# Nanobody changes against a Pseudomonadota phosphonate transporter

Target, a phosphonate transporter from Pseudomonadota (possibly one domain of it): MSDVERDALPFGIVGFPADTTVQVYNATEARLSGLDRASVMGVPFFEAVAQCMNNFMVAQRFEEEPEIDDIVPYVLTLRMRPTKVRLRLLASPETARRYVLIER

Starting nanobody (VHH): QVQLQESGGGLVAAGGSLRLSCAASGNISRIIATGWYRQAPGKERELVASILSGGSTNYADSVKGRFTISRDNAKNTVYLAMASLKPEDTAVYYCAALTLNTDPYSRDPDGLRLYWGQGTQVTVSS

A model of the two together, with the target as the first chain:
């Protein structure tokens, strides 16, 4: 799936391997989060970008569950602005990259 | 692994209505989102409307209030109801489905895949 295709989606997509360093951060998420893509790419997602998800509800699940497909109602506090979202958490033992989809 | 078949396109007068259908088959349990895109001659393909697996919808500003996307899960079909059509809506309309590929034999490290239908022509005459 190309960057152009990901950037055309109406929801945010964040993708990272097991070490959580950001490999995918689409234009939709950059616009809606207010975080610049260049500053997020290659950065540990839960530790340095999205601390509000660095907990047992989101980040720990990626550490403990080899397979995830779950929708989690959530409140993002990126840049100190609480926003109600629906997170879709995606992981599979058959794919190296995991995803958080962010529906606002 | 997913096939999409559009139908419902055609020629319609300005102010008229059409309903497009997108029937999905194959490994449809992995569909995360379905959307309608359109491409007018000489332009890039643009998102028109989308519906996520959770039911959330999104629309391009140019179609808000005129177009409605909906899903019939029993038929694995997504619809685009188009009303108050304008000549500017003339384009080939494509259905697209976003999937997570969890097939162990595919060995796809990305996992996300966008599947496209073949397109259906909508022509709005003034």
């Amino acid at each position: 799936m190309s960057d152009v295709e990901r950037d055309a989606l109406p929801f945010g997509i964040v993708g990272f391997p097991a070490d959580t360093t950001v490999q995918v951060y689409n234009a939709t998420e950059a616009r809606l989060s207010g975080l610049d893509r260049a500053s997020v790419m290659g950065v540990p997602f839960f530790e340095a970008v999205a601390q509000c998800m660095n907990n047992f509800m989101v980040a720990q699940r990626f550490e403990e569950e080899p397979e995830i497909d779950d929708i989690v109602p959530y409140v993002l506090t990126l840049r100190m602005r609480p926003t109600k979202v629906r997170l879709r958490l995606l992981a599979s033992p058959e794919t190296a990259r995991r995803y958080v989809l962010i529906e606002r | 692994q997913v096939q999409l078949q559009e139908s419902g396109g055609g020629l319609v007068a300005a102010g008229g209505s059409l309903r497009l259908s997108c029937a999905a088959s194959g490994n449809i349990s992995r569909i995360i989102a379905t959307g309608w895109y359109r491409q007018a001659p000489g332009k890039e393909r643009e998102l028109v409307a989308s519906i996520l697996s959770g039911g959330s919808t999104n629309y391009a500003d140019s179609v808000k209030g005129r177009f409605t996307i909906s899903r019939d899960n029993a038929k694995n079909t997504v619809y685009l109801a188009m009303a108050s059509l304008k000549p500017e809506d003339t384009a080939v309309y494509y259905c697209a489905a976003l999937t997570l590929n969890t097939d162990p034999y595919s060995r796809d490290p990305d996992g996300l895949r966008l599947y496209w239908g073949q397109g259906t022509q909508v022509t709005v005459s003034s």

Residues are numbered sequentially along each chain, not by an antibody scheme. All structures and outcomes here are computed, and none has been measured at the bench.

## The site

The site combines the target's N-terminus and the nearby P10 and F11, strand residues including R88, L90, Y99 and E103, and the loop from S92 to R97. In the starting model, the binder's CDR1 rests against target F11 and R88, CDR2 hydrogen-bonds to R88 and E103, and CDR3 reaches M1, L90, Y99 and the loop.

Each mutant is made from and compared with the working design, the best so far, which is initially the starting nanobody. Changes always refer to binder residues.

## L98W, D103Y and D110L

Together, these CDR3 changes are predicted to be damaging, and the mutant is dropped. Binder L98 sits against target M1 and F11, while D103 only grazes target E94. Binder D110 forms a salt bridge with target R97 and hydrogen bonds with Y99 and the M1 backbone. Leucine cannot supply that polar side-chain chemistry, and tryptophan may crowd position 98. The mutant cannot be placed reliably, so neither explanation is established.

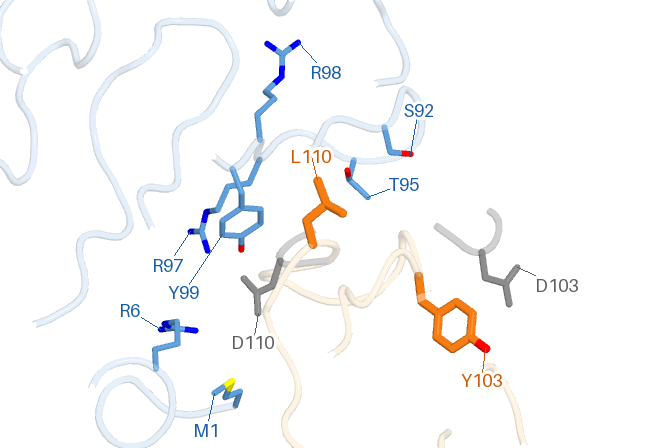
D110L and D103Y near target M1, R6, T95, R97 and Y99, with old side chains in gray, new ones in orange and target residues in blue. In every panel, a dashed line is a polar contact in that particular model; the discussion ignores those that don't recur across predictions.

## I31S, N58F and L112Y

Predicted affinity falls with this set, which is not kept. Binder I31 in CDR1 has no stable contact, N58 in CDR2 lies against target P10, and L112 in CDR3 nestles among target M1, I13 and Y99. The aromatic replacements may be too bulky, but the mutant's position is uncertain and no single change can be blamed.

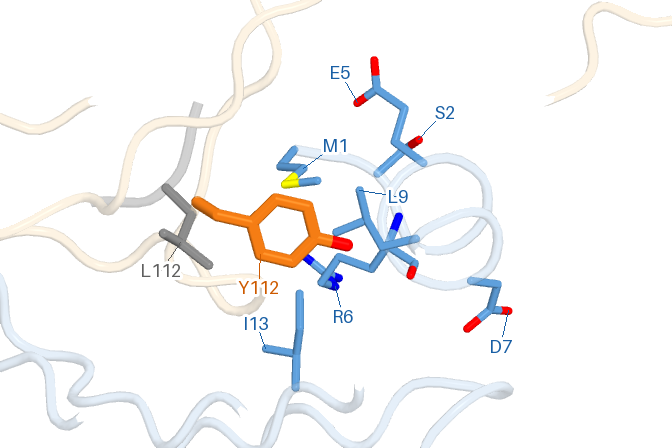
L112Y laid onto the earlier design's pose, near target M1, E5, L9 and I13.

## D103V, D108S and L114F

This CDR3 combination is expected to hurt and is set aside. Binder D103 and D108 only brush target E94 and T95, respectively, whereas L114 lies against target M1 and E5. Removing the aspartates could alter the loop's shape, or phenylalanine could fit poorly. Without a dependable model of the complex, the cause stays open.

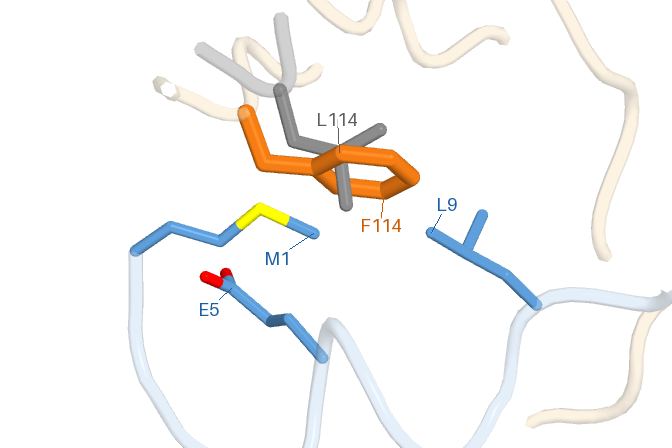
L114F beside target M1, E5 and L9.

## I32M

I32M is expected to reduce affinity, so isoleucine stays. This CDR1 residue leans on target R88, and with methionine the binder has no well-defined placement. A branched, fairly rigid side chain may suit that spot better than a longer, flexible one.

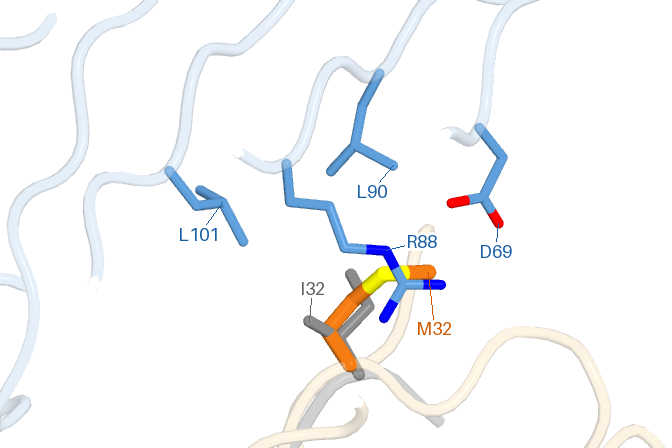
I32M among target D69, R88, L90 and L101.

## P109L

P109L is predicted to be tolerated, with no clear gain, and is not adopted. This CDR3 position makes a backbone-to-backbone hydrogen bond with target R97. Leucine preserves it and adds contact with target A96. The bond uses main-chain atoms, which probably explains why the side chain can vary.

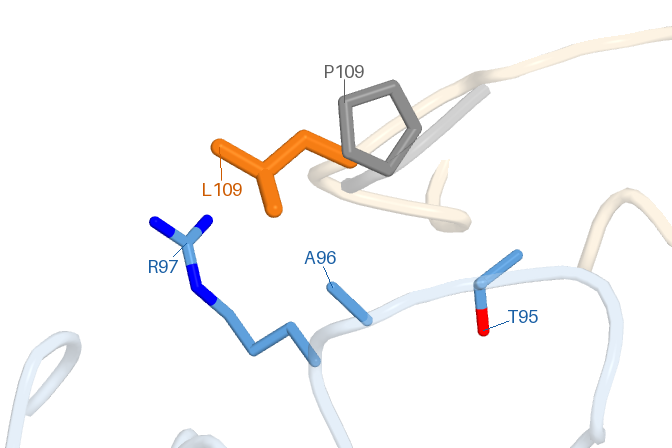
P109L next to target T95, A96 and R97.

## L52T

The modelled interface improves with L52T, and this mutant becomes the working design. Leucine at this CDR2 position touches target F11 and E103, while threonine keeps only the E103 contact. A smaller, polar side chain may be a better neighbour for the carboxylate, although no hydrogen bond between them appears in this model.

Contacts in CDR3 also differ in the new working design. Binder D110 pairs with target R6 in place of R97, L112 rests mainly on target Y99, and L100 no longer holds steadily to target L90.

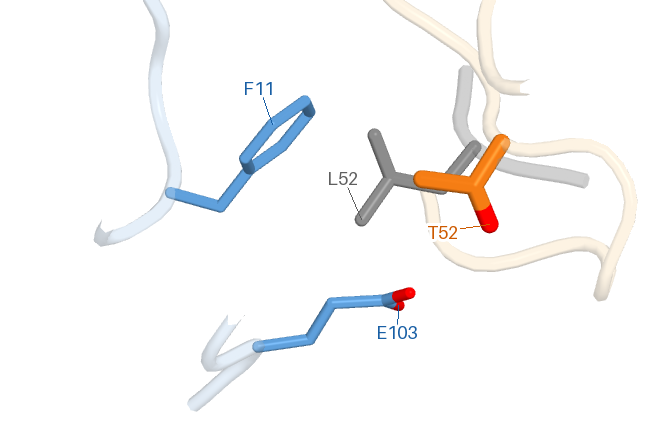
L52T with target F11 and E103.

## D110R, G111Y and L112R

Predicted affinity falls sharply, and these CDR3 changes are discarded. Binder D110 pairs with target R6, G111 skims target T95 and Y99, and L112 contacts Y99. The mutant reverses a charge beside an arginine, replaces glycine with a large ring and puts another charge at a hydrophobic contact. Any of these could explain why no convincing complex emerges.

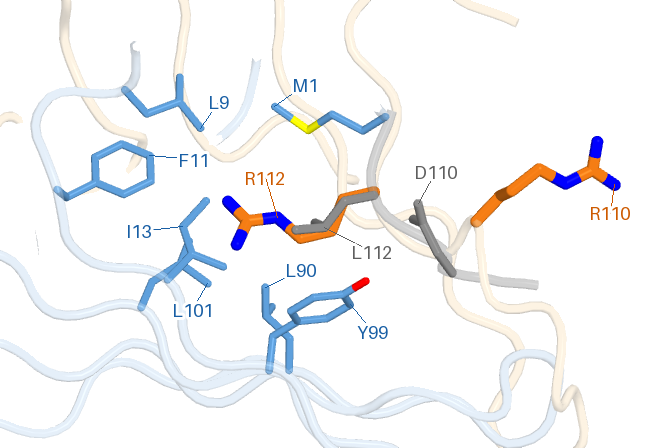
L112R and D110R laid onto the earlier design's pose, near target M1, I13, L90 and Y99.

## A33G, T52F and L112V

This trio is predicted to be severely damaging and is not carried forward. Binder A33 in CDR1 touches target F11, T52 touches target E103, and L112 touches target Y99. Glycine and valine remove hydrophobic surface, while phenylalanine brings bulk beside a carboxylate. The mutant has no trustworthy placement, and the effects cannot be separated.

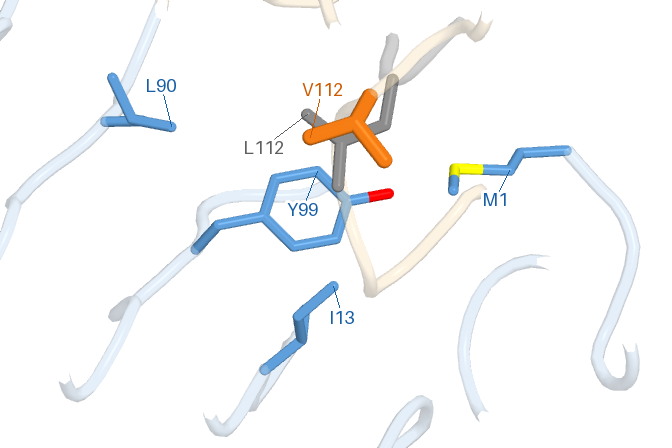
L112V laid onto the earlier design's pose, near target M1, I13, L90 and Y99.

## D110M

With D110M the modelled interface deteriorates, so aspartate is retained. The salt bridge to target R6 and the hydrogen bonds to target M1 and Y99 disappear, and methionine only grazes R97 and Y99.

The binder also appears to shift. Its L98 and L114 leave target M1, and L114 trades target E5 for D7. Binder Y37 gains a hydrogen bond to the target A8 backbone and S50 meets target P10, but these do not compensate. The aspartate probably anchors CDR3 against the target's N-terminus.

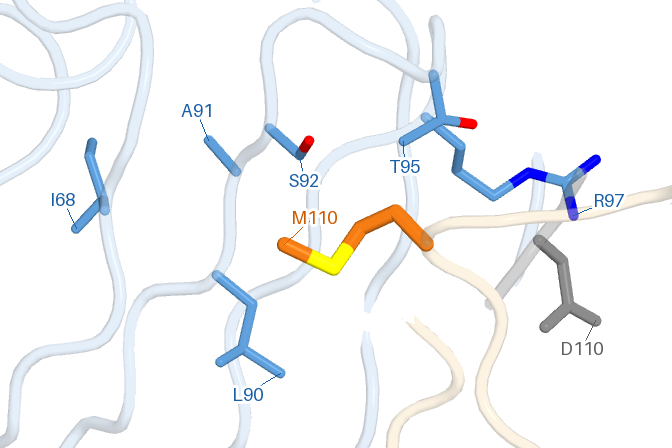
D110M with the old binder laid onto the new pose, near target L90, S92, T95 and R97.

## R30E

R30E is expected to reduce affinity greatly and is dropped. Binder R30 in CDR1 makes only glancing contact with target E67, yet the glutamate mutant cannot be positioned with confidence. Target D69 is also nearby, so the arginine may offer a longer-range attraction that glutamate turns into repulsion.

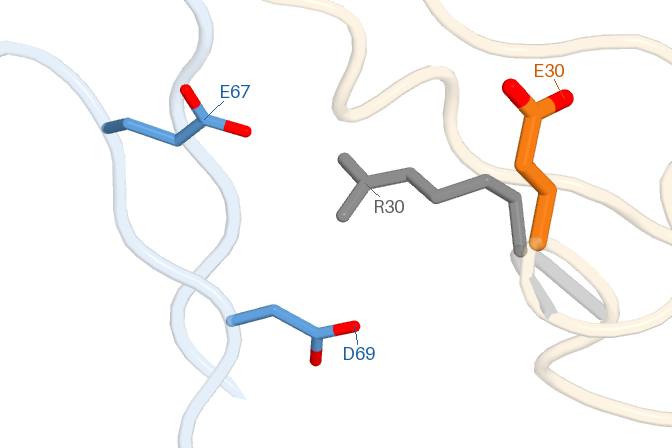
R30E laid onto the earlier design's pose, near target E67 and D69.

## L114M

Predicted affinity is essentially unchanged by L114M, and the working design keeps leucine. In CDR3, leucine sits against target M1 and E5, whereas methionine touches these and L9 only lightly. The position seems to accept a looser fit from a hydrophobic side chain of similar size.

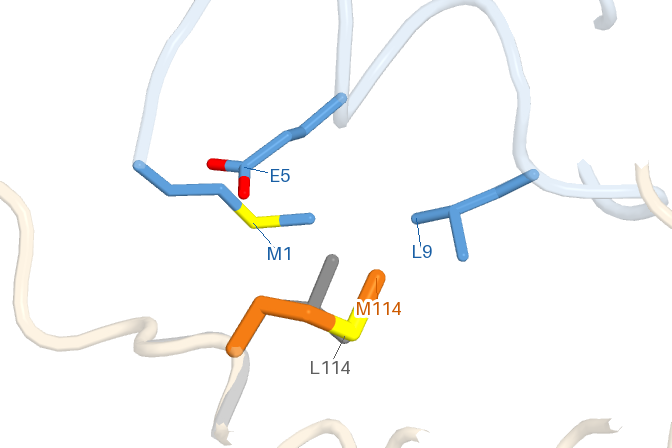
L114M beside target M1, E5 and L9.

## R30V

R30V is expected to hurt and is not kept. Valine loses the arginine's faint contact with target E67. Elsewhere, binder Y37 and N58 gain hydrogen bonds to the backbones of target A8 and P10, and L98 reaches target L9. The added contacts do not explain the decline, but losing a positive charge near acidic residues might.

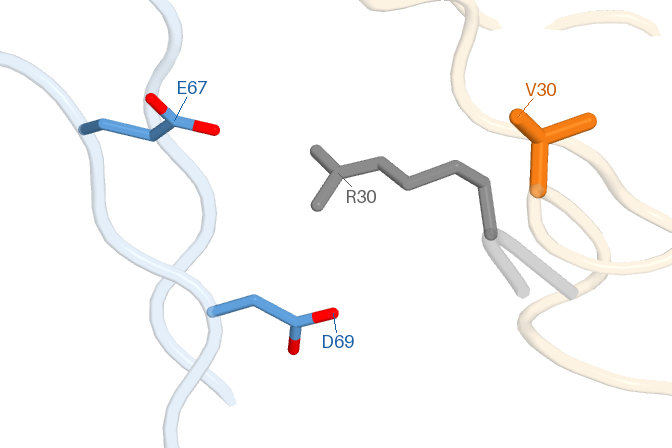
R30V near target E67 and D69.

## G111N

The modelled interface deteriorates badly with G111N, so glycine stays. This CDR3 residue has only slight contact with target T95 and Y99, and asparagine leaves the binding geometry unresolved. There may be no room for a side chain, or the loop may need glycine's backbone freedom to position the neighbouring D110.

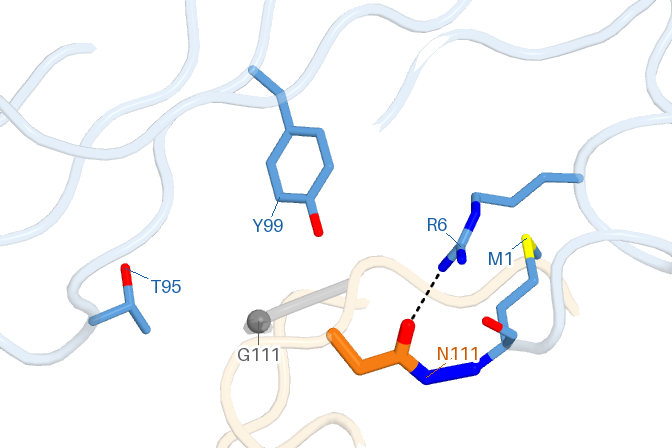
G111N among target M1, R6, T95 and Y99.

## R30Y

R30Y is predicted to be highly damaging and is discarded. Tyrosine replaces the arginine that skims target E67, and no reliable complex results. Acidic, small hydrophobic and aromatic replacements all fare worse here. This suggests that the positive charge matters, though a role in shaping CDR1 is also possible.

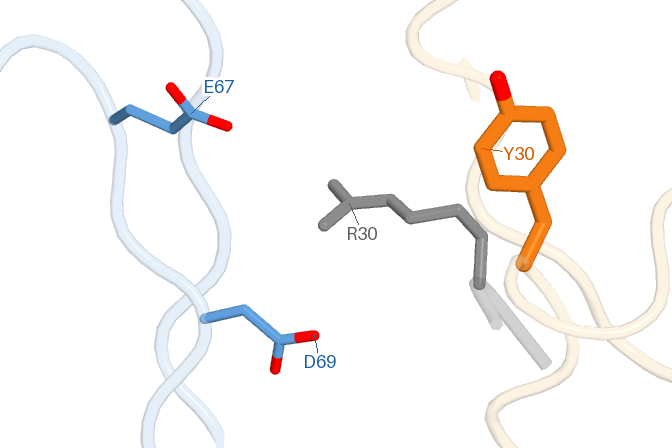
R30Y laid onto the earlier design's pose, near target E67 and D69.

## L100F

Predicted affinity rises substantially with L100F, which joins L52T in the working design. Leucine at this CDR3 position has no stable contact in the preceding design, whereas phenylalanine lies against target L90, A91, S92, T95 and Y99. Binder N101 also gains hydrogen bonds to target S92 and E94, and binder L98 reaches target L9. The larger, flat ring probably fills a recess that leucine leaves open and steadies CDR3 against the target loop.

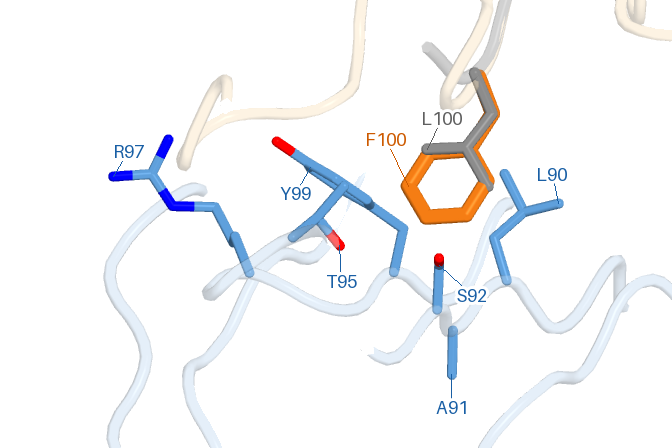
L100F among target L90, A91, S92, T95 and Y99.

## S56T

S56T is predicted to be tolerated but brings no advantage, so serine remains. At this CDR2 position, both residues hydrogen-bond to target R86 and E103. Threonine preserves the hydroxyl group, and its extra methyl appears to add little.

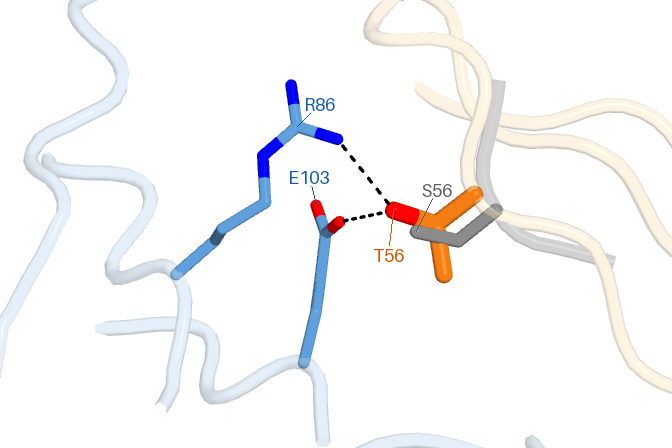
S56T with target R86 and E103.

## G54T, N58S and R113Y

This combination is expected to enhance affinity, and all three changes enter the working design. In CDR2, G54 only brushes target I71 and R86, while threonine sits against I71 and hydrogen-bonds to target E103. Binder T52 now bonds to E103 as well. Serine at 58 maintains the contact with target P10. In CDR3, R113 grazes target M1, and tyrosine makes no stable contact.

Binder L47 loses target P10, and binder N101 loses its bond to target E94. Threonine at 54 is a plausible source of the gain, offering a methyl to isoleucine and a hydroxyl to glutamate, but no mutant isolates it.

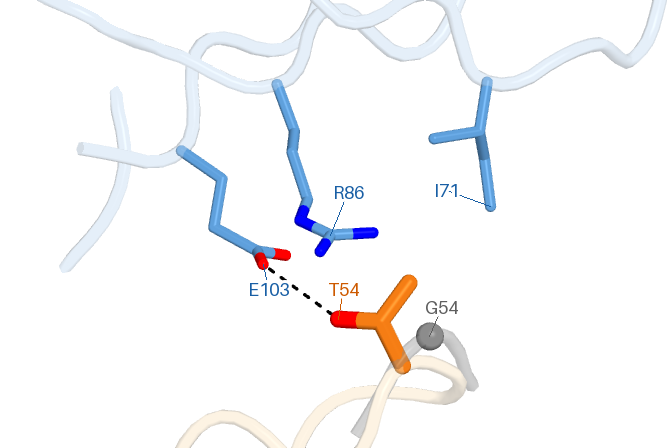
G54T near target I71, R86 and E103.

## The resulting design

The best design overall carries L52T, G54T, N58S, L100F and R113Y. Its interface is modelled with confidence and is predicted to be far better than the starting one.

Final sequence: QVQLQESGGGLVAAGGSLRLSCAASGNISRIIATGWYRQAPGKERELVASITSTGSTSYADSVKGRFTISRDNAKNTVYLAMASLKPEDTAVYYCAALTFNTDPYSRDPDGLYLYWGQGTQVTVSS

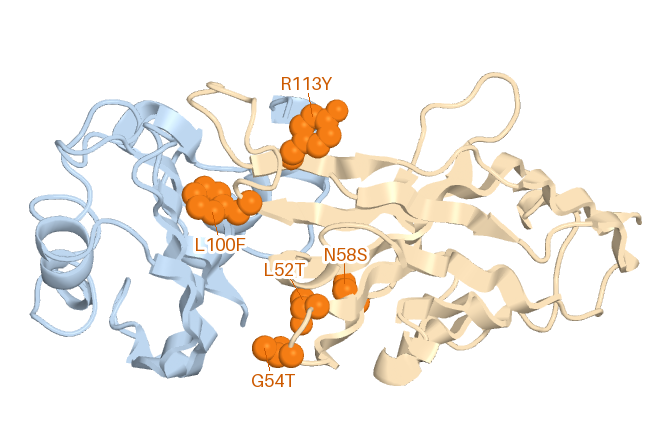
The whole final complex, with the target in pale blue, the binder in pale orange and side chains that differ from the start as orange spheres.

## What this target wants from a binder

In CDR3, the predictions favor an aromatic ring at 100, set between target L90, Y99 and the S92–T95 loop, with binder N101 hydrogen-bonding alongside. They also favor aspartate at 110, which in the final model pairs with target R6 and R97 and hydrogen-bonds to M1 and Y99. Binder L98, L112 and L114 provide hydrophobic cover for target M1, although 98 and 112 are changed only in combinations.

In CDR2, the predictions favor small hydroxyl-bearing residues, with T52 and T54 facing target E103 and S53 bonding to target R88. In CDR1, I32 rests on target R88 and L101, and A33 on target F11. P109L, L114M and S56T are expected to be neutral.

The changes to avoid, on these predictions, are removing the acid at 110, swapping I32 for methionine, and replacing R30 or G111. Those last two residues make very little direct contact, so a sparse footprint on the target does not mean that a position is free to change.